The binder, a nanobody, covers a patch of β-strands and adjoining loops on a bacterial pyrimidine/purine nucleoside phosphorylase. All structures and binding changes described here are computed predictions, not experimental observations.

Target sequence: MSEPTSTYANVTLDPRANVYFDGKCVSHNFHLADGTRKSAGVILPATLNFGTVAPEVMELHSGACRVRLAGGEDWTSYGAGDSFSVPGDSSFDIEVTEAVSYVCHYG

Starting binder sequence: QVQLQESGGGLVQPGGSLTLSCAASGYTFKYFGMGWFRQAPGKENEGVAAINWGDGSTTYADSVKGRFTISRDNAKDTVYLRMNSLKPEDTAIYYCASSPGDTVTPSNALYWGQGTQVTVSS

Folding the sequences together gives this model.
């Protein structure tokens, strides 16, 4: 049983990709009809760090990774169907072992 | 909220120097790549210089190498662009930009300042 498929109708998609870490992470911003911004993207196998402004929820649809939040020592494993939260005004390390597909929720 | 505020622009003669500053607030500056972009009248926005949040490594557009220097002061939440040997083709609005990744590029700059005008004219 796969996780429920999420689809987004009637969104405004920015066709220009955000490209981080020489292509190890690529995402597109999109906006819901009410103006809410989200992003959808892929992270290839690598260990990366991202800074945050707003709190983020990373909703994973495929792949495997471990995440360590700034100021902590513990890595937590996540896979398809999982979500993890990152505080705003902070950062997180993500170690991807199988390419991750995700939607990022801000706020 | 994220705010990036540029300053230090102005009118300068060819061969002159300026230092631009960009003060950041509303987020933890040290976790973000920072950089400078510019847009001349009728031209596309272009990357000028960028500095990595981690190791502080820098990159420059070919047109400014050897003349411009980017630096950052994480204690003051400020990034700088020292511009020497200015040419008329350096005339543009200069924008500070920030990325949640390791550095800032045209394809990942998410937060922008309002810009500061640099005019190089005799």
């Amino acid at each position: 049983m796969s996780e429920p498929t999420s689809t987004y109708a009637n969104v405004t998609l920015d066709p220009r990709a955000n490209v981080y870490f020489d292509g190890k992470c690529v995402s597109h911003n999109f906006h819901l009809a009410d103006g809410t911004r989200k992003s959808a993207g892929v992270i290839l196998p690598a260990t990366l760090n991202f800074g945050t402004v707003a709190p983020e929820v990373m909703e994973l649809h495929s792949g495997a990774c471990r995440v360590r939040l700034a100021g902590g020592e513990d890595w937590t494993s996540y896979g398809a169907g999982d979500s993890f939260s990152v505080p705003g005004d902070s950062s997180f390390d993500i170690e991807v072992t199988e390419a991750v597909s995700y939607v990022c929720h801000y706020g | 909220q994220v705010q990036l505020q540029e300053s230090g622009g102005g009118l300068v003669q060819p061969g002159g120097s300026l230092t631009l500053s960009c003060a950041a607030s509303g987020y933890t500056f040290k976790y973000f790549g920072m950089g400078w972009f510019r847009q001349a009248p009728g031209k596309e926005n272009e990357g000028v210089a960028a500095i990595n949040w981690g190791d502080g490594s820098t990159t420059y557009a070919d047109s400014v190498k050897g003349r411009f220097t980017i630096s950052r002061d994480n204690a003051k939440d400020t990034v700088y662009l020292r511009m020497n040997s200015l040419k008329p083709e350096d005339t543009a609005i200069y924008y500070c930009a920030s990325s949640p990744g390791d550095t800032v590029t045209p394809s990942n700059a998410l937060y922008w300042g309002q810009g500061t005008q640099v005019t190089v004219s005799s």

Residues are numbered sequentially along each chain, not by an antibody scheme. In the starting binder, CDR1 meets target G51 to V53 and D89 to S91, CDR2 touches target N49, and CDR3 lies along target V19 to F21 and reaches G51 and V53. Each step edits the reference, meaning the best design so far.

The first step, T28V+F32S, looks like a large setback for predicted binding. In the reference, binder F32 rests on target G51, T52 and V53, while binder T28 hydrogen-bonds to the backbone of target D89. The edits remove both the ring and the threonine hydroxyl, and the variant cannot be placed reliably. Either loss could be responsible.

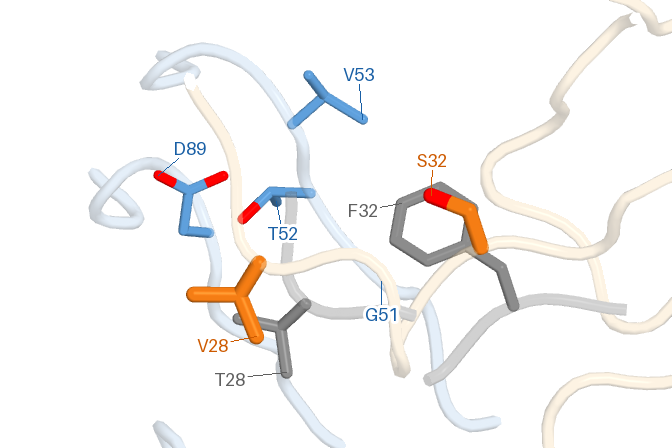
T28V+F32S beside target G51, T52, V53 and D89, with old side chains gray, new ones orange and target residues blue. The close-ups each come from a single predicted structure, whose polar contacts are dashed; the description keeps to bonds found in a majority of the models.

For predicted binding, N52S+G54L is beneficial. Neither CDR2 position previously holds a steady contact, and S52 still has none, but L54 now lies against target N49, and binder Y31 gains target D89. The added leucine surface plausibly helps, although the edits are not tested separately. Both enter the reference.

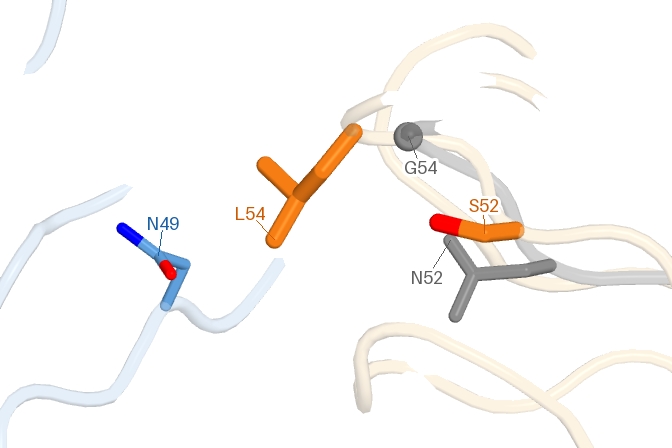
N52S+G54L shown with target N49.

The binder is next changed by D102S+L110Q, and severe impairment is predicted. In CDR3, D102 lies against target F21, and L110 grazes target N18 and Y20. No dependable pose emerges after the edits, so the contacts cannot say which does the harm.

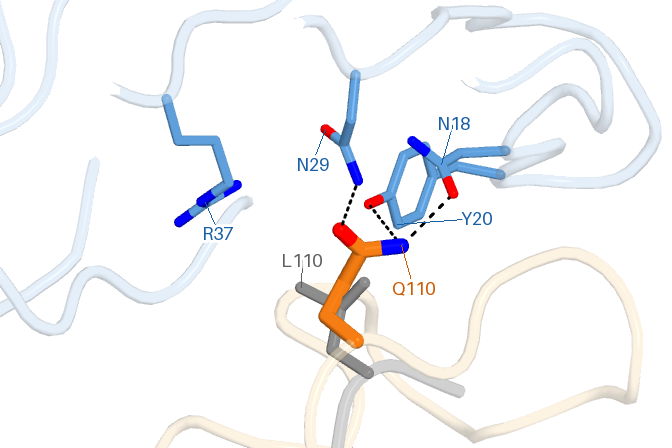
L110Q with target N18, Y20, N29 and R37.

The F32I variant is expected to engage the target far less strongly than the reference, and its placement is uncertain. Isoleucine is still hydrophobic, but its branched shape probably cannot reproduce the fit of a flat ring over target G51, T52 and V53.

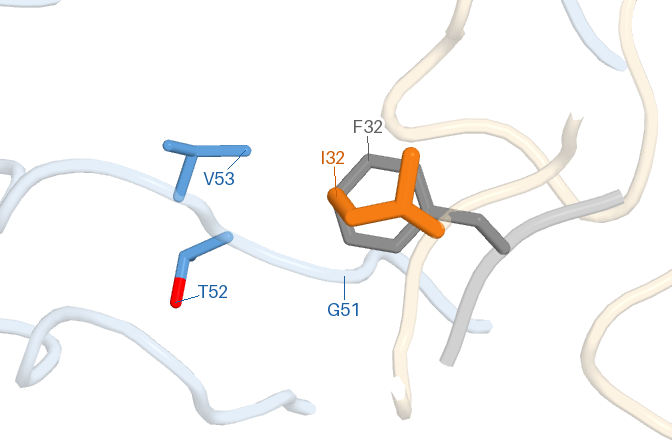
F32I beside target G51, T52 and V53.

Y27R looks like a step backward in the prediction. Binder Y27 contacts target V53. Arginine keeps that contact, hydrogen-bonds to the V53 backbone, reaches target P55 and forms a salt bridge with target D89. Elsewhere, binder F29 gains target V53 and binder L110 gains target R37 and Y106, but binder L54 leaves target N49. The binder may be shifting into a poorer overall fit despite the added contacts.

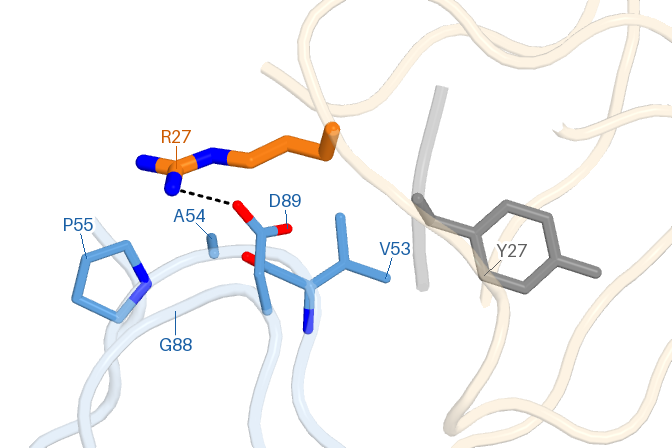
Y27R with target V53, P55 and D89.

For modelled binding, T28Y+F32L is strongly detrimental, leaving no trustworthy pose. It puts a bulky ring where threonine meets target D89 and removes the ring covering target G51 to V53. The result resembles that of F32I, though T28Y may contribute.

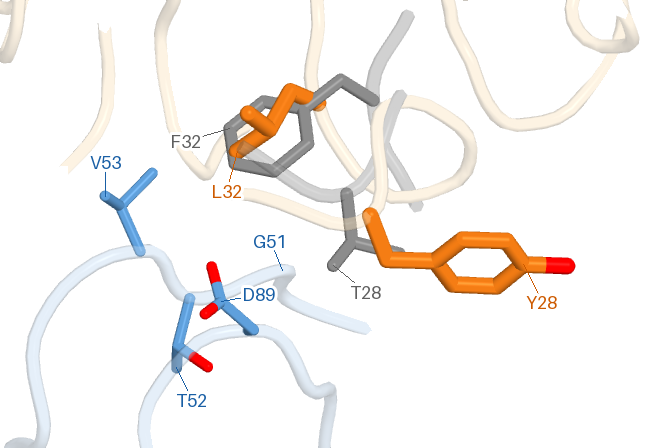
T28Y+F32L beside target G51, T52, V53 and D89.

When the binder is changed by F32Y alone, a large predicted impairment follows, again without a settled pose. Tyrosine keeps the ring and adds only a hydroxyl, which suggests that the site at target G51, T52 and V53 accepts extra length or polarity poorly.

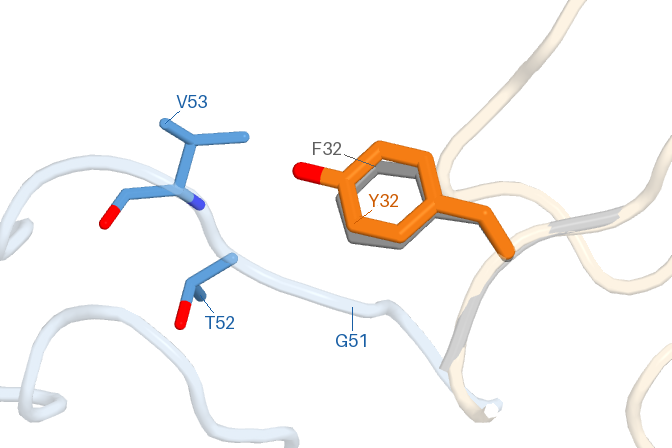
F32Y laid onto the earlier design's pose, beside target G51, T52 and V53.

The D102G variant is predicted to engage the target far more strongly than the reference. Aspartate sits against target F21, whereas glycine only brushes target F21 and N49. The gain may come from removing a charge that is costly to shield from water beside a nonpolar ring, or from freeing the CDR3 backbone. D102G is carried forward.

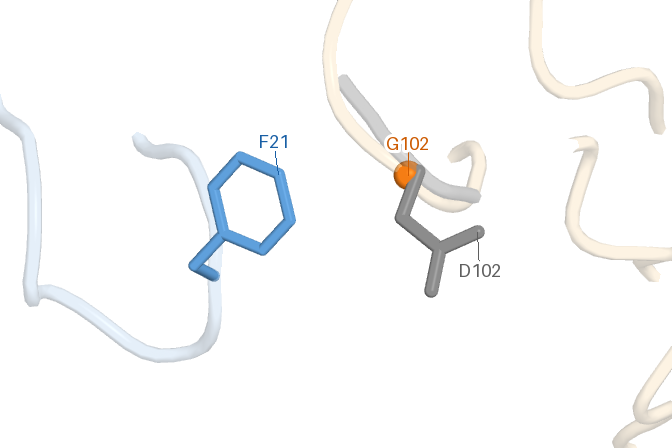
D102G beside target F21.

F32Y+N108M looks like a major computed loss, and the variant has no reliable placement. Binder N108 contacts target Y20 and hydrogen-bonds to the backbone of target V19, a bond methionine is unsuited to replace. Because F32Y is already damaging alone, the cost of N108M is unknown.

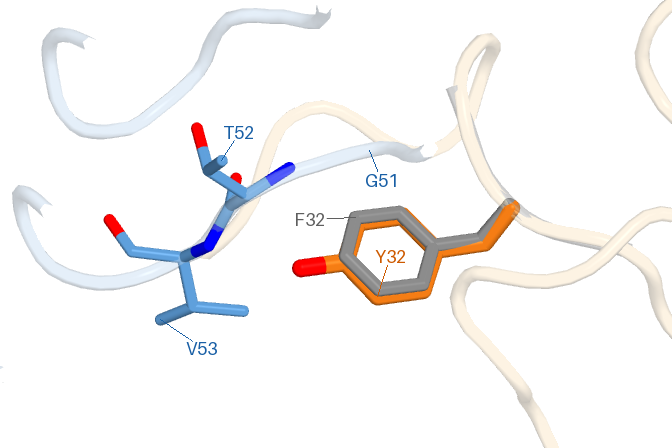
F32Y superposed on the earlier design's pose, with target G51, T52 and V53.

For predicted binding, Y31N+G101Q is highly detrimental. Binder Y31 spans target D89, S90 and S91, while binder G101 skims target Y20, F21, N49 and F50. Shrinking the first could lose packing and enlarging the second could crowd the interface, but no clear pose is available to distinguish these effects.

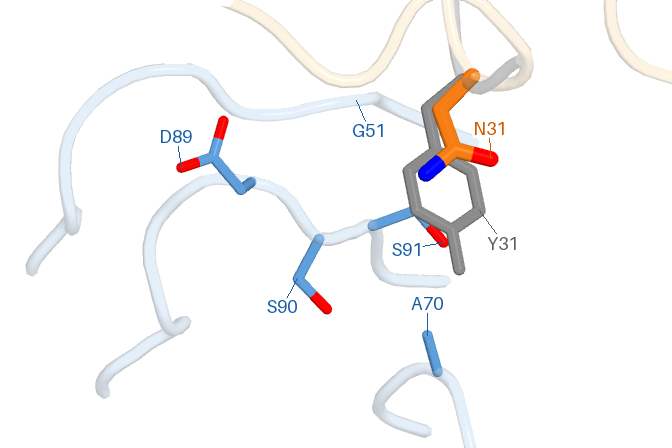
Y31N laid onto the earlier design's pose, near target D89, S90 and S91.

The binder is changed by L110A, with no net effect on computed binding. Its faint contact with target N18 and Y20 disappears, suggesting that the leucine contributes little. The reference keeps L110.

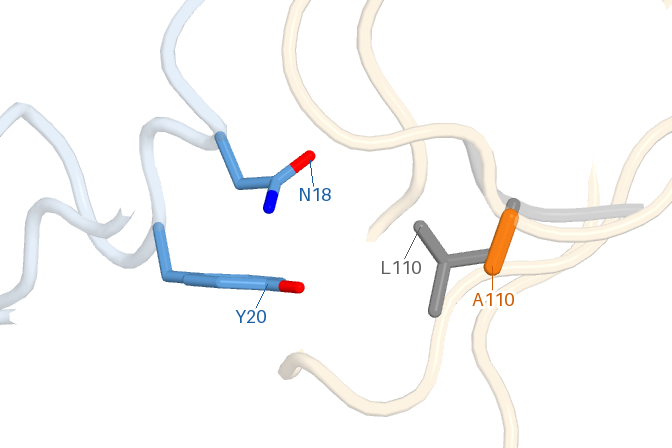
L110A with target N18 and Y20.

The W53N variant is expected to engage the target more strongly than the reference. Binder W53 lies against target N49 and F50, whereas asparagine only just reaches N49. Reduced contact does not itself explain the gain, though a smaller side chain may let the neighboring loops settle better. W53N joins the reference.

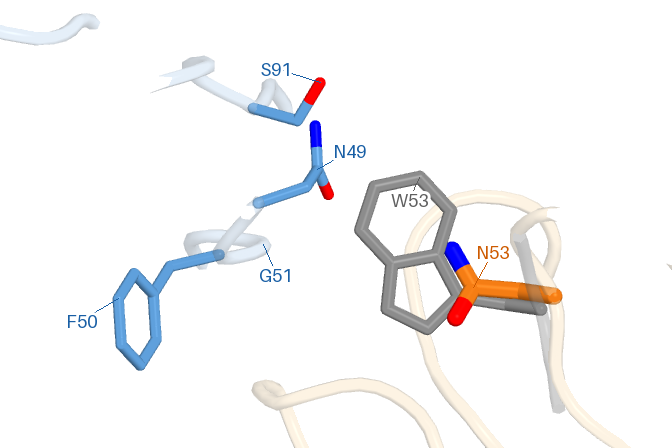
W53N with target N49, F50, G51 and S91.

P100L looks like a large step backward in the prediction. The backbone hydrogen bond to target G51 and the contact with target Y20 survive, but packing moves from target G51 to F50, and binder T28 loses target D89. Proline's compact, rigid ring probably seats CDR3 in a way that leucine cannot.

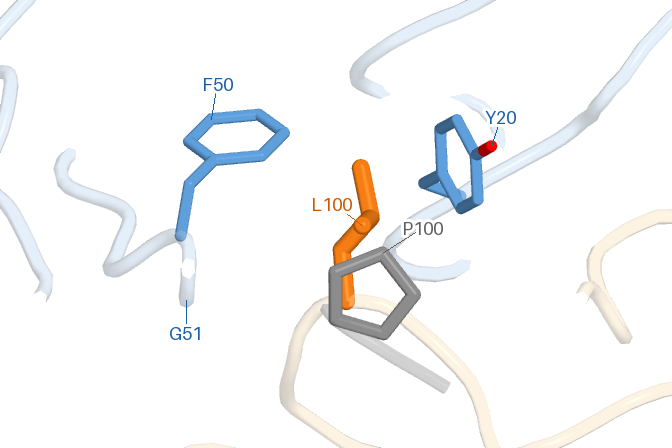
P100L beside target Y20, F50 and G51.

For modelled binding, F32Y+L110F is very detrimental. Binder Y32 still covers target G51 but trades packing on T52 and V53 for hydrogen bonds to their backbone, and binder F110 rests on target N18 and Y20. Binder T28 likewise swaps packing for hydrogen bonds at target D89, while binder Y31 loses D89 and binder L54 loses target N49. The new polar bonds apparently fail to repay the lost packing, although the share of L110F is unresolved.

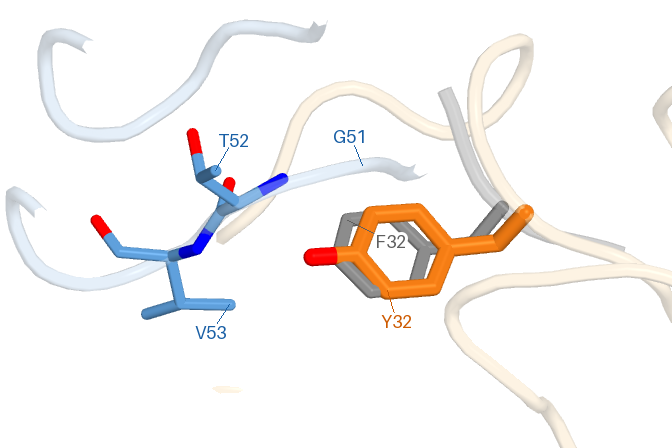
F32Y beside target G51, T52 and V53.

Changing the binder by Y31H impairs predicted binding. Histidine keeps target S90 and S91 but no longer reaches D89. The smaller, more polar ring probably covers too little of this surface.

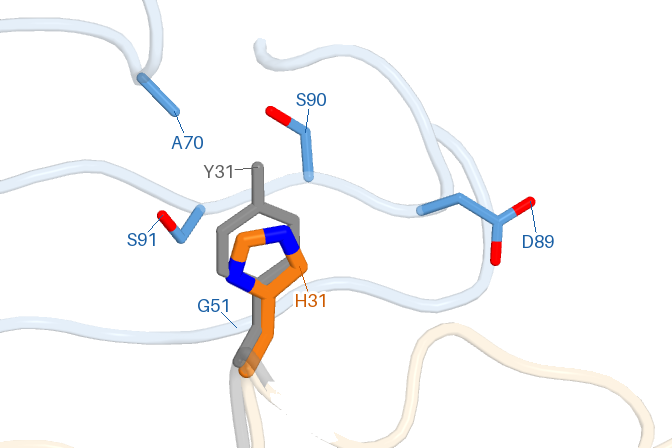
Y31H near target D89, S90 and S91.

The G101N variant is computed to engage the target far less strongly than the reference, and no credible pose remains. Glycine passes close to target Y20, F21, N49 and F50, so there may be no room for a side chain, or the loop may need glycine's backbone flexibility. Either reading also fits Y31N+G101Q.

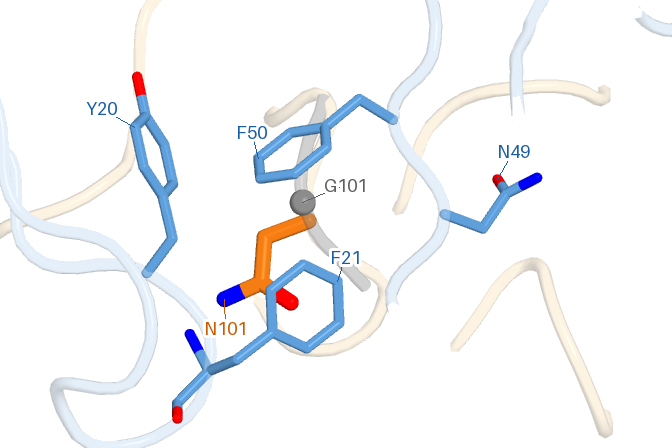
G101N with target Y20, F21, N49 and F50.

Y31W looks like a wash for predicted binding. Like histidine, tryptophan keeps target S90 and S91 and loses D89, but it also reaches target A70, which may compensate. The reference keeps Y31.

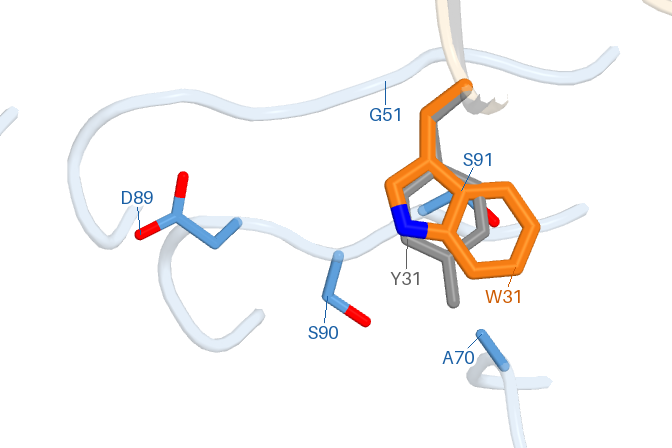
Y31W near target A70, D89, S90 and S91.

The best design overall carries N52S+W53N+G54L+D102G and is predicted to bind far better than the starting binder, with a confidently modelled interface.

Final binder sequence: QVQLQESGGGLVQPGGSLTLSCAASGYTFKYFGMGWFRQAPGKENEGVAAISNLDGSTTYADSVKGRFTISRDNAKDTVYLRMNSLKPEDTAIYYCASSPGGTVTPSNALYWGQGTQVTVSS

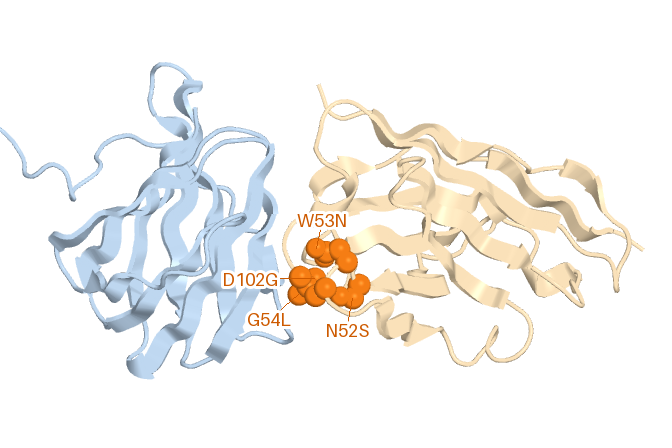
The final complex, with the target pale blue, the binder pale orange and the side chains that differ from the start as orange spheres.

Against this target, the predictions favor close packing by CDR1 together with backbone hydrogen bonding by CDR3. Binder position 32 prefers phenylalanine over target G51 to V53, where even isoleucine or tyrosine fares badly. Position 31 suits a large aromatic, tyrosine or tryptophan, against target S90 and S91. Position 27 does better with tyrosine than arginine, joining binder V2 and Y111 around target V53. In CDR3, proline is favored at 100, against target Y20 and G51. Binder S107 and N108 hydrogen-bond to target V19, and binder T28 meets target D89, though none of these is tested alone.

Near target F21, N49 and F50, the predictions favor glycine at binder 101 and 102 and asparagine over tryptophan at 53, with L54, introduced alongside S52, supplying packing. They disfavor aspartate beside target F21, added bulk at binder 100 or 101, and new hydrogen bonds or salt bridges gained at the expense of existing packing.